Interviewer: What surface does this minibinder cover on its target, a regulatory subunit of a CPA2 family potassium/proton antiporter from Halobacteria?

The target sequence is MAVYETDLPGVGKKFEIDLDGESQLIIVTHNTGKRELFFRQNPNADSEKLVELSDKLARQVGTIMEGAYFQPIRDNEISTVLDGDTIIEWAKVTSESELVDRTLAESGIRQRTGVSIIAIQRGDKTIQNPPPDVTINEGDTLVSIGDRESHKEFERLAAGDTSLNKPSEGDDQSTIDES

The starting binder is ESYFDLDEKFSYLRERYRREGLSNYQYIFLIVSALLEFLKENGIDPPKVRVYVYPDPENPGLVSMMAIIYQ

Predicted complex (target, then binder):
């Protein structure tokens, strides 16, 4: 899957995104902030305009397409956003956390807590927009975005707040092994 | 506690966001990355920082960002 970028002098930039098969999505980003979206069925077809988006609407669509549930305006009420704030916090993964040695996808963090992980701080480096197959290590700091209640649940998960129903067995990882 | 306007602090990223058509998600990532680097350089423990993301009251569809650093 490839994205081709072309400068359009005096206008902006054109991006051609290969889709499944031979079709393409084409996006023209104008210097004014306007976006025009086109579809091309195959390399021999003319492109057909799908929609034109203002700068503002394009930013909202992009947020939705990225799967980012932190968009603060669902009904455009400022006071509601301030009450249910979208918050970014940092949580360190302890050795007791079940997240250790799981990928982001395997962790189920979003489904279980409601937060999204937007960065992983590992030692002196930061992994931005981590892919779903990245493994979470003990000692990582996960940068999470979500509402306040979701963060409360996530902090417990990262800290390793495990069930008290754990057998009195040896040390082992805190997985499902009931020896 | 200290308050920081992240849009102003990292105004070069704000300019990119507005002029290059970066998504809100891309802007948030850039700001968070820059903030983490700033915290490291100043010896500030990241868990003492909370970032708020909210709609820009004057530019609907854009987001604004603010950080609170707790003692």
């Amino acid at each position: 899957m490839a994205v081709y970028e072309t400068d359009l002098p005096g206008v902006g930039k054109k991006f051609e995104i290969d889709l499944d098969g031979e079709s393409q999505l084409i996006i023209v980003t104008h210097n004014t902030g306007k976006r025009e979206l086109f579809f091309r069925q195959n390399p021999n077809a003319d492109s057909e305009k799908l929609v034109e988006l203002s700068d503002k609407l394009a930013r909202q669509v992009g947020t939705i397409m990225e799967g980012a549930y932190f968009q603060p305006i669902r009904d455009n009420e400022i006071s509601t956003v301030l009450d249910g704030d979208t918050i970014i916090e940092w949580a360190k993964v302890t050795s007791e956390s079940e997240l250790v040695d799981r990928t982001l996808a395997e962790s189920g963090i979003r489904q279980r807590t409601g937060v999204s992980i937007i960065a992983i701080q590992r030692g002196d480096k930061t992994i931005q927009n981590p892919p779903p197959d990245v493994t979470i290590n003990e000692g990582d700091t996960l940068v999470s975005i979500g509402d306040r209640e979701s963060h409360k649940e996530f902090e417990r998960l990262a800290a390793g707040d495990t069930s008290l129903n754990k057998p009195s067995e040896g040390d082992d990882q805190s997985t499902i092994d009931e020896s | 506690e200290s308050y920081f306007d992240l849009d102003e602090k990292f105004s070069y990223l704000r300019e990119r966001y507005r002029r290059e058509g970066l998504s809100n998600y891309q802007y948030i990532f850039l700001i968070v990355s820059a903030l983490l680097e700033f915290l490291k350089e100043n010896g500030i423990d990241p868990p003492k920082v909370r970032v708020y993301v909210y709609p820009d009251p004057e530019n609907p569809g854009l987001v604004s960002m603010m950080a609170i650093i707790y003692q």

Designer: It covers an exposed strand edge and the neighbouring sheet face. Binder V51 and V53, in strand 2, form backbone hydrogen bonds with target I88 and T86, while binder helix 2 lies across target I88, W90, I118 and Q128. Every structure and outcome here is computed, with no measurements behind it. Each mutant carries one swap and is compared with the template, meaning the best design so far.

Interviewer: Relative to the starting template, would V53F be expected to raise or lower binding?

Designer: Lower it, most likely. Besides its backbone bond, the valine rests against target T86 and I88. With phenylalanine, the binder cannot be placed reliably, so crowding by the rigid ring is only a guess. Valine stays.

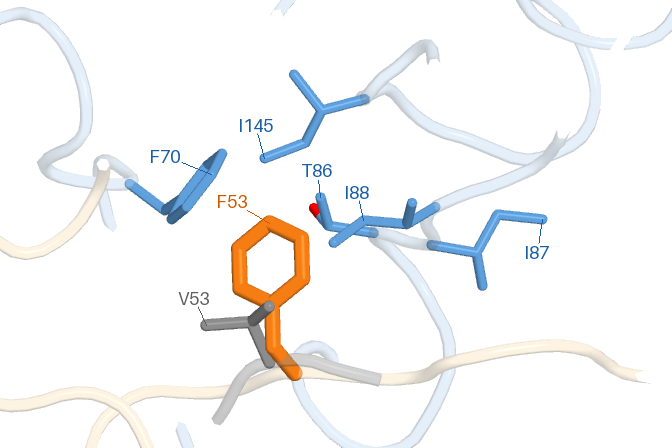
V53F, with the old side chain gray, the new one orange, and target residues including T86, I88 and I145 blue. Only one of the repeated predictions is pictured each time, with dashes for its possible hydrogen bonds; some don't hold up in repeat predictions, and the text doesn't count them.

Interviewer: How does L36M change affinity?

Designer: It is predicted to raise it greatly. Leucine, in helix 2, touches target W90. Methionine keeps that contact and also reaches target Q121, T126 and V143, suggesting that a longer, flexible chain fills this space better. This mutant becomes the template.

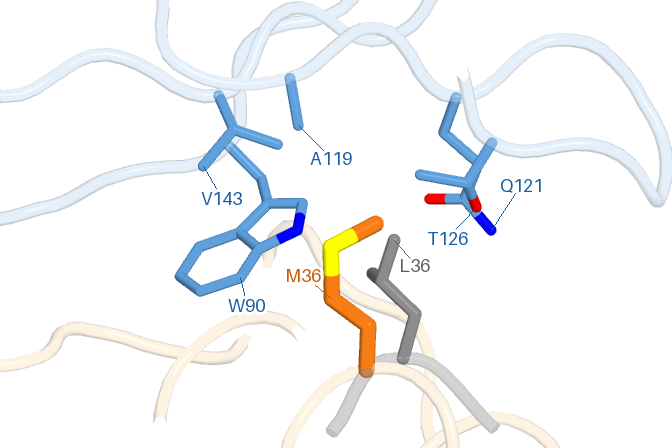
L36M among target W90, Q121, T126 and V143.

Interviewer: Would you expect Q26Y to help the binder engage?

Designer: No, predicted engagement seems unaffected. The glutamine in helix 2 lies against target F70, while tyrosine finds no lasting partner. That contact appears dispensable, and the template keeps Q26.

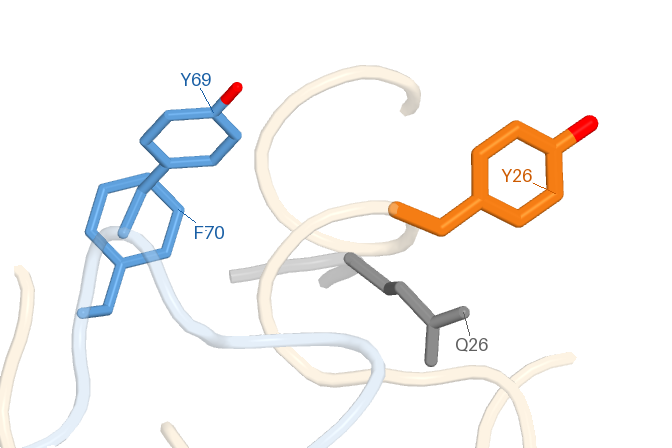
Q26Y near target Y69 and F70.

Interviewer: Would V32W make the binder better?

Designer: Probably not; it looks far worse in the prediction. This helix 2 valine nestles against target W90 and I118. The mutant has no dependable bound arrangement, plausibly because tryptophan is too large to fit between helix and sheet. Valine remains.

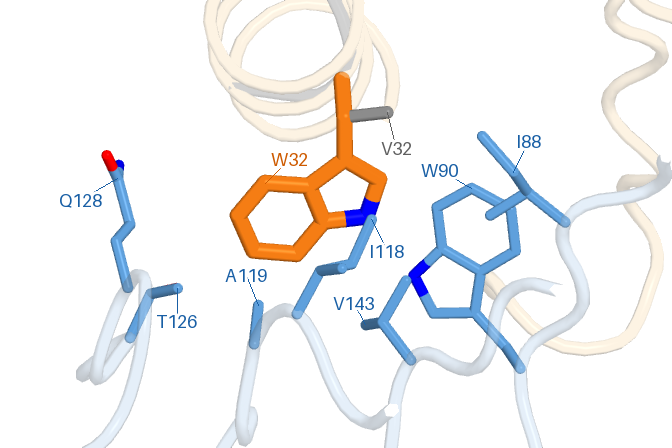
V32W laid onto the earlier design's pose, with target I88, W90, I118 and V143.

Interviewer: Should R50K raise or lower binding relative to the template?

Designer: Neither; predicted binding is about the same. Arginine, in strand 2, touches target I87 and forms a salt bridge with target E89, but sits near the target's positive R148. Lysine keeps the bridge while losing both the I87 contact and the nearby like charge, effects that may cancel. R50 stays.

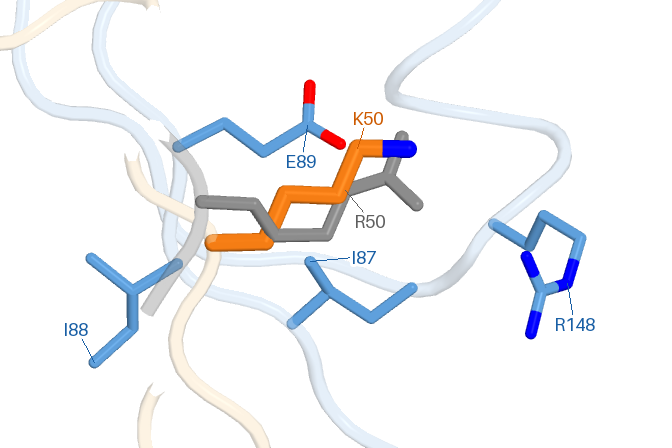
R50K beside target I87, E89 and R148.

Interviewer: What does K40S do to affinity?

Designer: It is expected to leave it unchanged. The helix 2 lysine hydrogen bonds to the backbone of target D124, and serine makes no persistent contact. Such bonds compete with water, which may explain why this one adds little. K40 is retained.

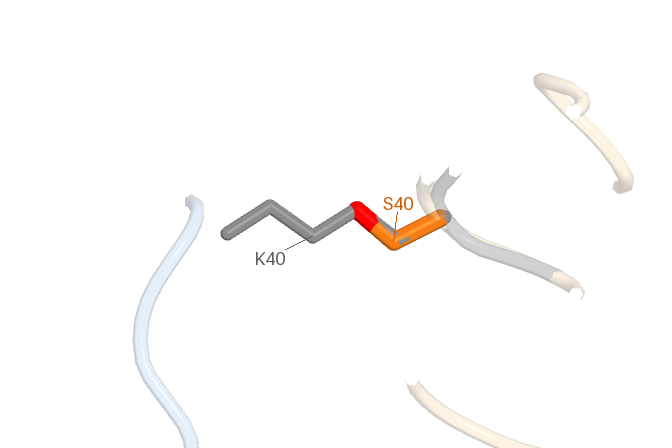
K40S, with the old binder laid onto the new pose and no target residue close enough to draw.

Interviewer: Would you expect S33M to help engagement?

Designer: Yes, the prediction says it should help. This helix 2 position trades a hydrogen bond to target Q128 for packing against it. The binder shifts, bringing its F29 against Q128 too. Covering that glutamine may be worth more than bonding to it. M33 joins M36 in the template.

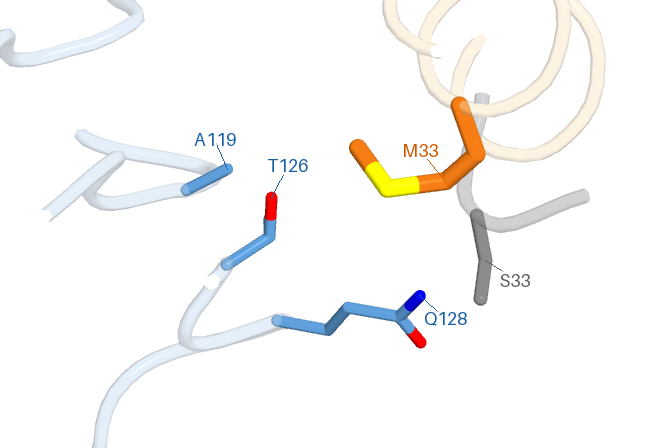
S33M with target A119, T126 and Q128.

Interviewer: With M33 in place, would M36L make the binder better?

Designer: Probably not; it is predicted to be far worse. Leucine still touches target W90 and V143 but loses Q121. The binder moves, and a new contact between its L35 and target W90 does not compensate. Methionine's reach seems to matter in both backgrounds, so M36 stays.

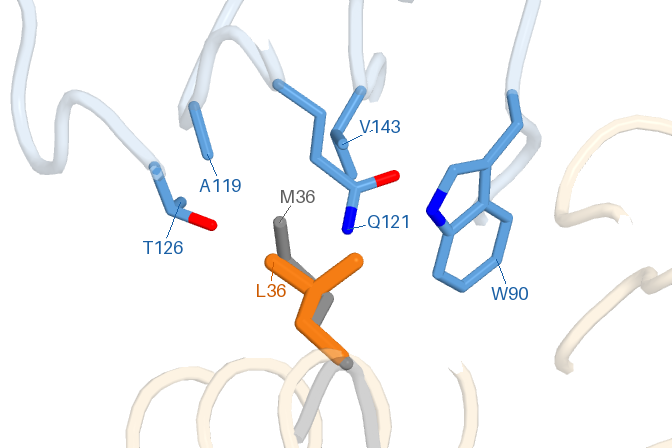
M36L near target W90, Q121 and V143, with the old binder laid onto the new pose.

Interviewer: Would F29M be expected to raise or lower binding?

Designer: Raise it, most likely. Phenylalanine in helix 2 leans on target Q128, whereas methionine meets the nonpolar I118. As the binder resettles, its Y25 gains target N129 and its M33 gains target T126, though its V32 loses I118. The benefit may come from how the whole helix sits. M29 enters the template.

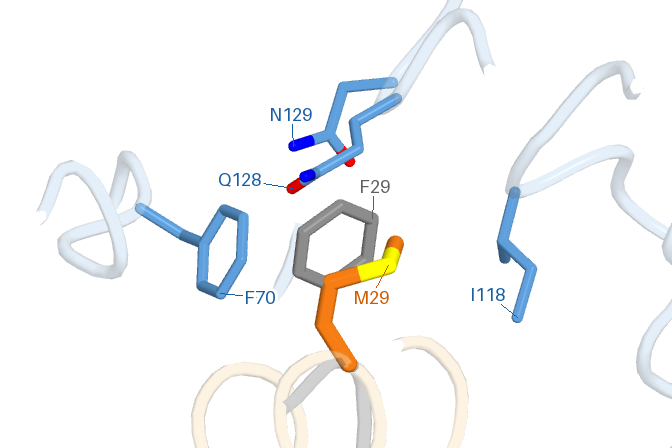
F29M near target I118, Q128 and N129, with the old binder overlaid on the new pose.

Interviewer: How does Y25F change affinity?

Designer: It probably leaves computed affinity unchanged. This helix 2 tyrosine touches target R74, I78, I118 and N129, hydrogen bonding to the last. Phenylalanine keeps I118 and N129 and adds target A68, without the bond. The hydroxyl therefore seems optional, though Y25 stays.

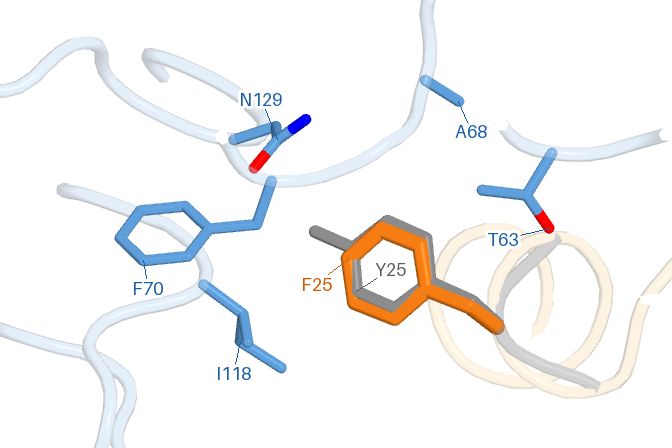
Y25F near target A68, I118 and N129, with the old binder overlaid on the new pose.

Interviewer: Would you expect Q26Y to help on this template?

Designer: No, modelled engagement seems unaffected. Glutamine now only grazes target A68, and tyrosine makes a hydrogen bond involving backbone with target E66. The added bond brings no evident benefit, so the swap is left out.

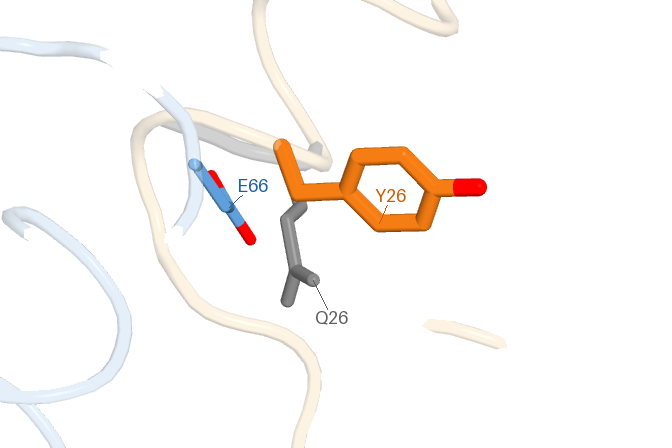
Q26Y beside target E66, with the old binder laid onto the new pose.

Interviewer: Would R19D make the binder better?

Designer: Probably not; the prediction looks unchanged. The binder shifts, but neither residue at this helix 1 position holds a target contact, which may be why reversing the charge is tolerated. R19 stays.

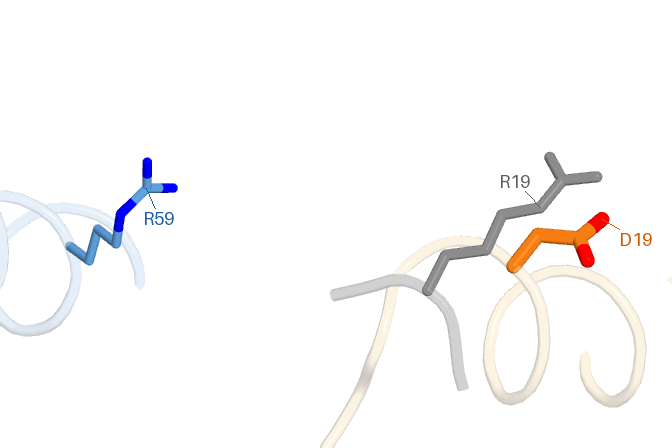
R19D with target R59.

Interviewer: Should N24D raise or lower binding?

Designer: Neither; predicted binding holds about level. Asparagine in helix 2 brushes target L82. Aspartate rests against target I78, and in the shifted pose binder M36 reaches target T126. These contacts yield no clear gain, and the template keeps N24.

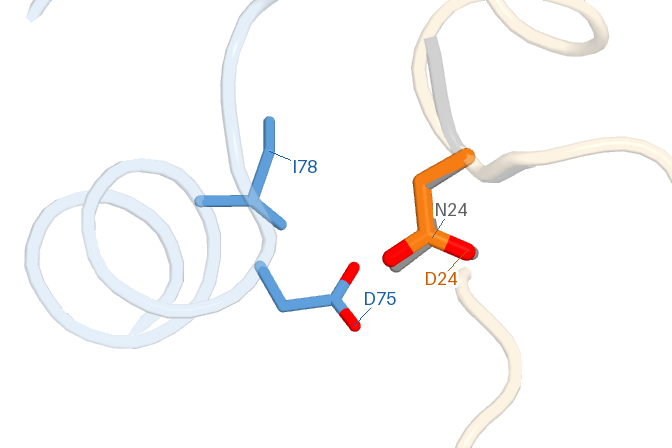
N24D near target D75 and I78, with the old binder overlaid on the new pose.

Interviewer: How does V53M change affinity?

Designer: It probably leaves predicted affinity unchanged. Valine touches target L82, T86 and I88. With a shift of the binder, methionine gives up L82 for target I87 and I145 and preserves the backbone bond to T86. Flexibility may let it fit where phenylalanine fares worse. V53 remains.

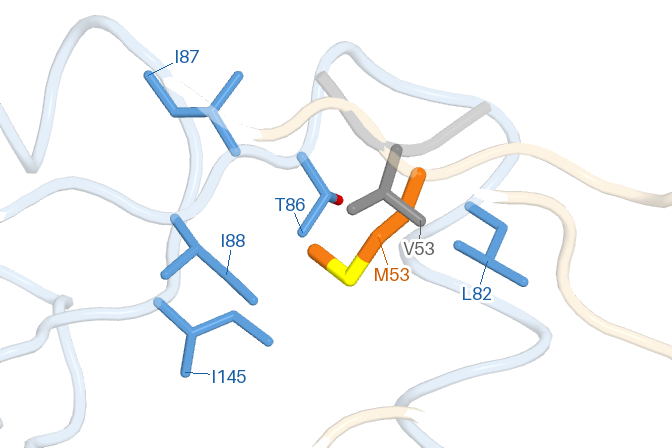
V53M among target L82, T86, I87, I88 and I145.

Interviewer: Would you expect Q26E to help engagement?

Designer: No, it seems unaffected in the prediction. The pose moves and the faint touch on target A68 disappears, leaving glutamate without a regular partner. As with tyrosine, this position appears to matter little. Q26 stays.

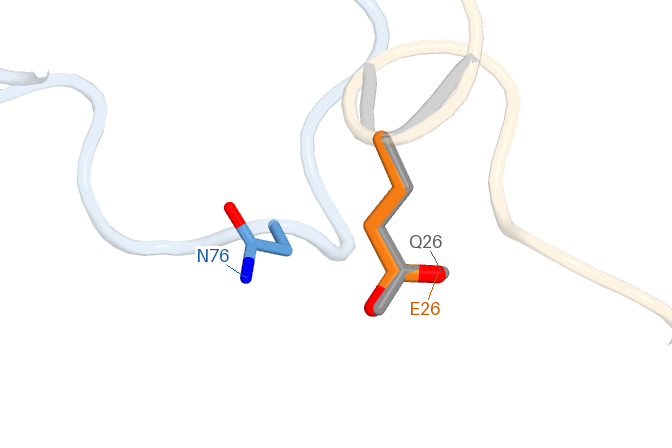
Q26E near target N76, with the old binder laid onto the new pose.

Interviewer: Would L22M make the binder better?

Designer: Probably not; the computed result is about the same. Although the binder moves, neither side chain in this loop settles against the target, so methionine presumably has nothing to fill. L22 is kept.

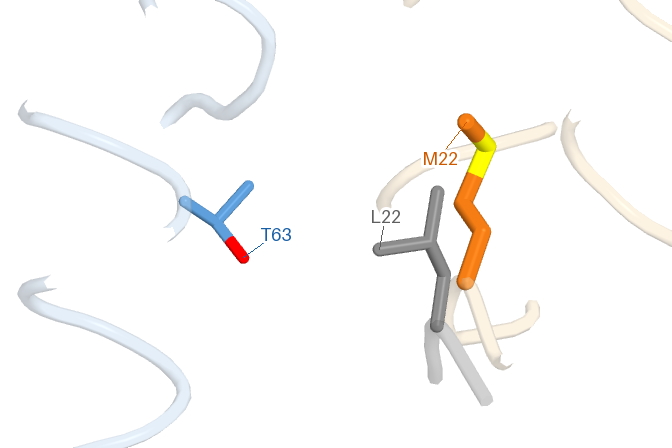
L22M with target T63.

Interviewer: Would I28R be expected to raise or lower binding?

Designer: Lower it, most likely, and by a lot. Isoleucine in helix 2 only skims target I78, L82 and I88. Arginine meets target I145, but the binder shifts, its Y25 losing I78 and its V53 losing L82. A long, charged side chain probably disrupts this nonpolar patch, so even a light contact can mark a sensitive position. I28 stays.

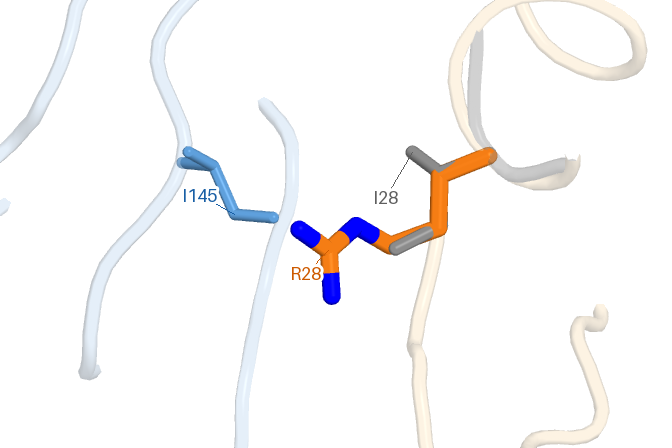
I28R beside target I145, with the old binder overlaid on the new pose.

Interviewer: How does E20T change affinity?

Designer: It is expected to leave it unchanged. Neither residue at this helix 1 position engages the target consistently. Binder Y25 loses its packing against target N129, for no obvious reason and at no apparent cost. E20 remains.

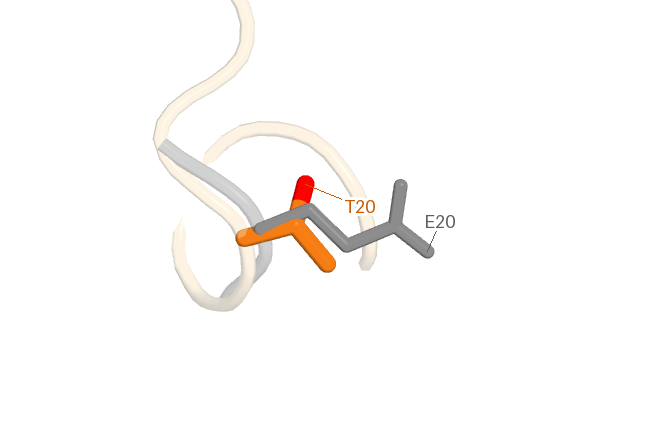
E20T, with the old binder laid onto the new pose and no target residue near enough to show.

Interviewer: Which design ranks best overall?

Designer: The template carrying F29M, S33M and L36M, which has a confidently modelled interface and is predicted to be far better than the start.

Its sequence is ESYFDLDEKFSYLRERYRREGLSNYQYIMLIVMALMEFLKENGIDPPKVRVYVYPDPENPGLVSMMAIIYQ

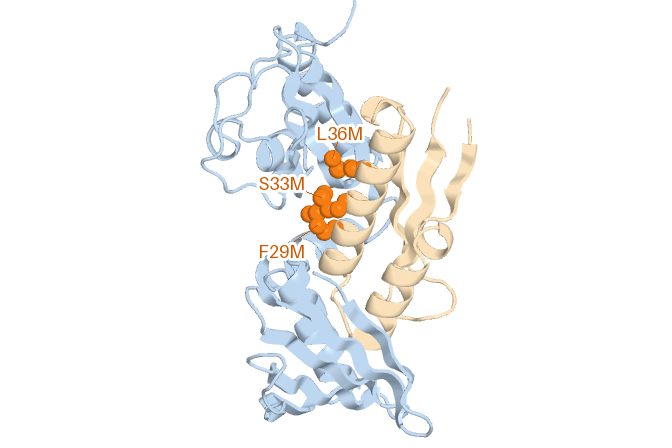
The whole final complex, with the target pale blue, the binder pale orange and side chains that differ from the start as orange spheres.

Interviewer: What does this target want from a binder?

Designer: The predictions favor a paired strand beside a helix with flexible, nonpolar side chains. On the helix, methionine is strongly preferred to leucine at binder position 36, against target W90, Q121 and V143. It also beats serine at 33, over target T126 and Q128, and phenylalanine at 29, against target I118. Either tyrosine or phenylalanine serves at 25.

On the strand, binder V51 and V53 bond to the target backbone, with methionine also tolerated at 53. Arginine or lysine at 50 pairs with target E89, while binder P46, V49 and V51 help cover target W90.

The predictions favor keeping position 32 small and 28 nonpolar, avoiding tryptophan and arginine respectively, and avoiding phenylalanine at 53. The swaps at 19, 20, 22, 24, 26 and 40 make little difference; the predicted gains lie where the helix meets the target's sheet.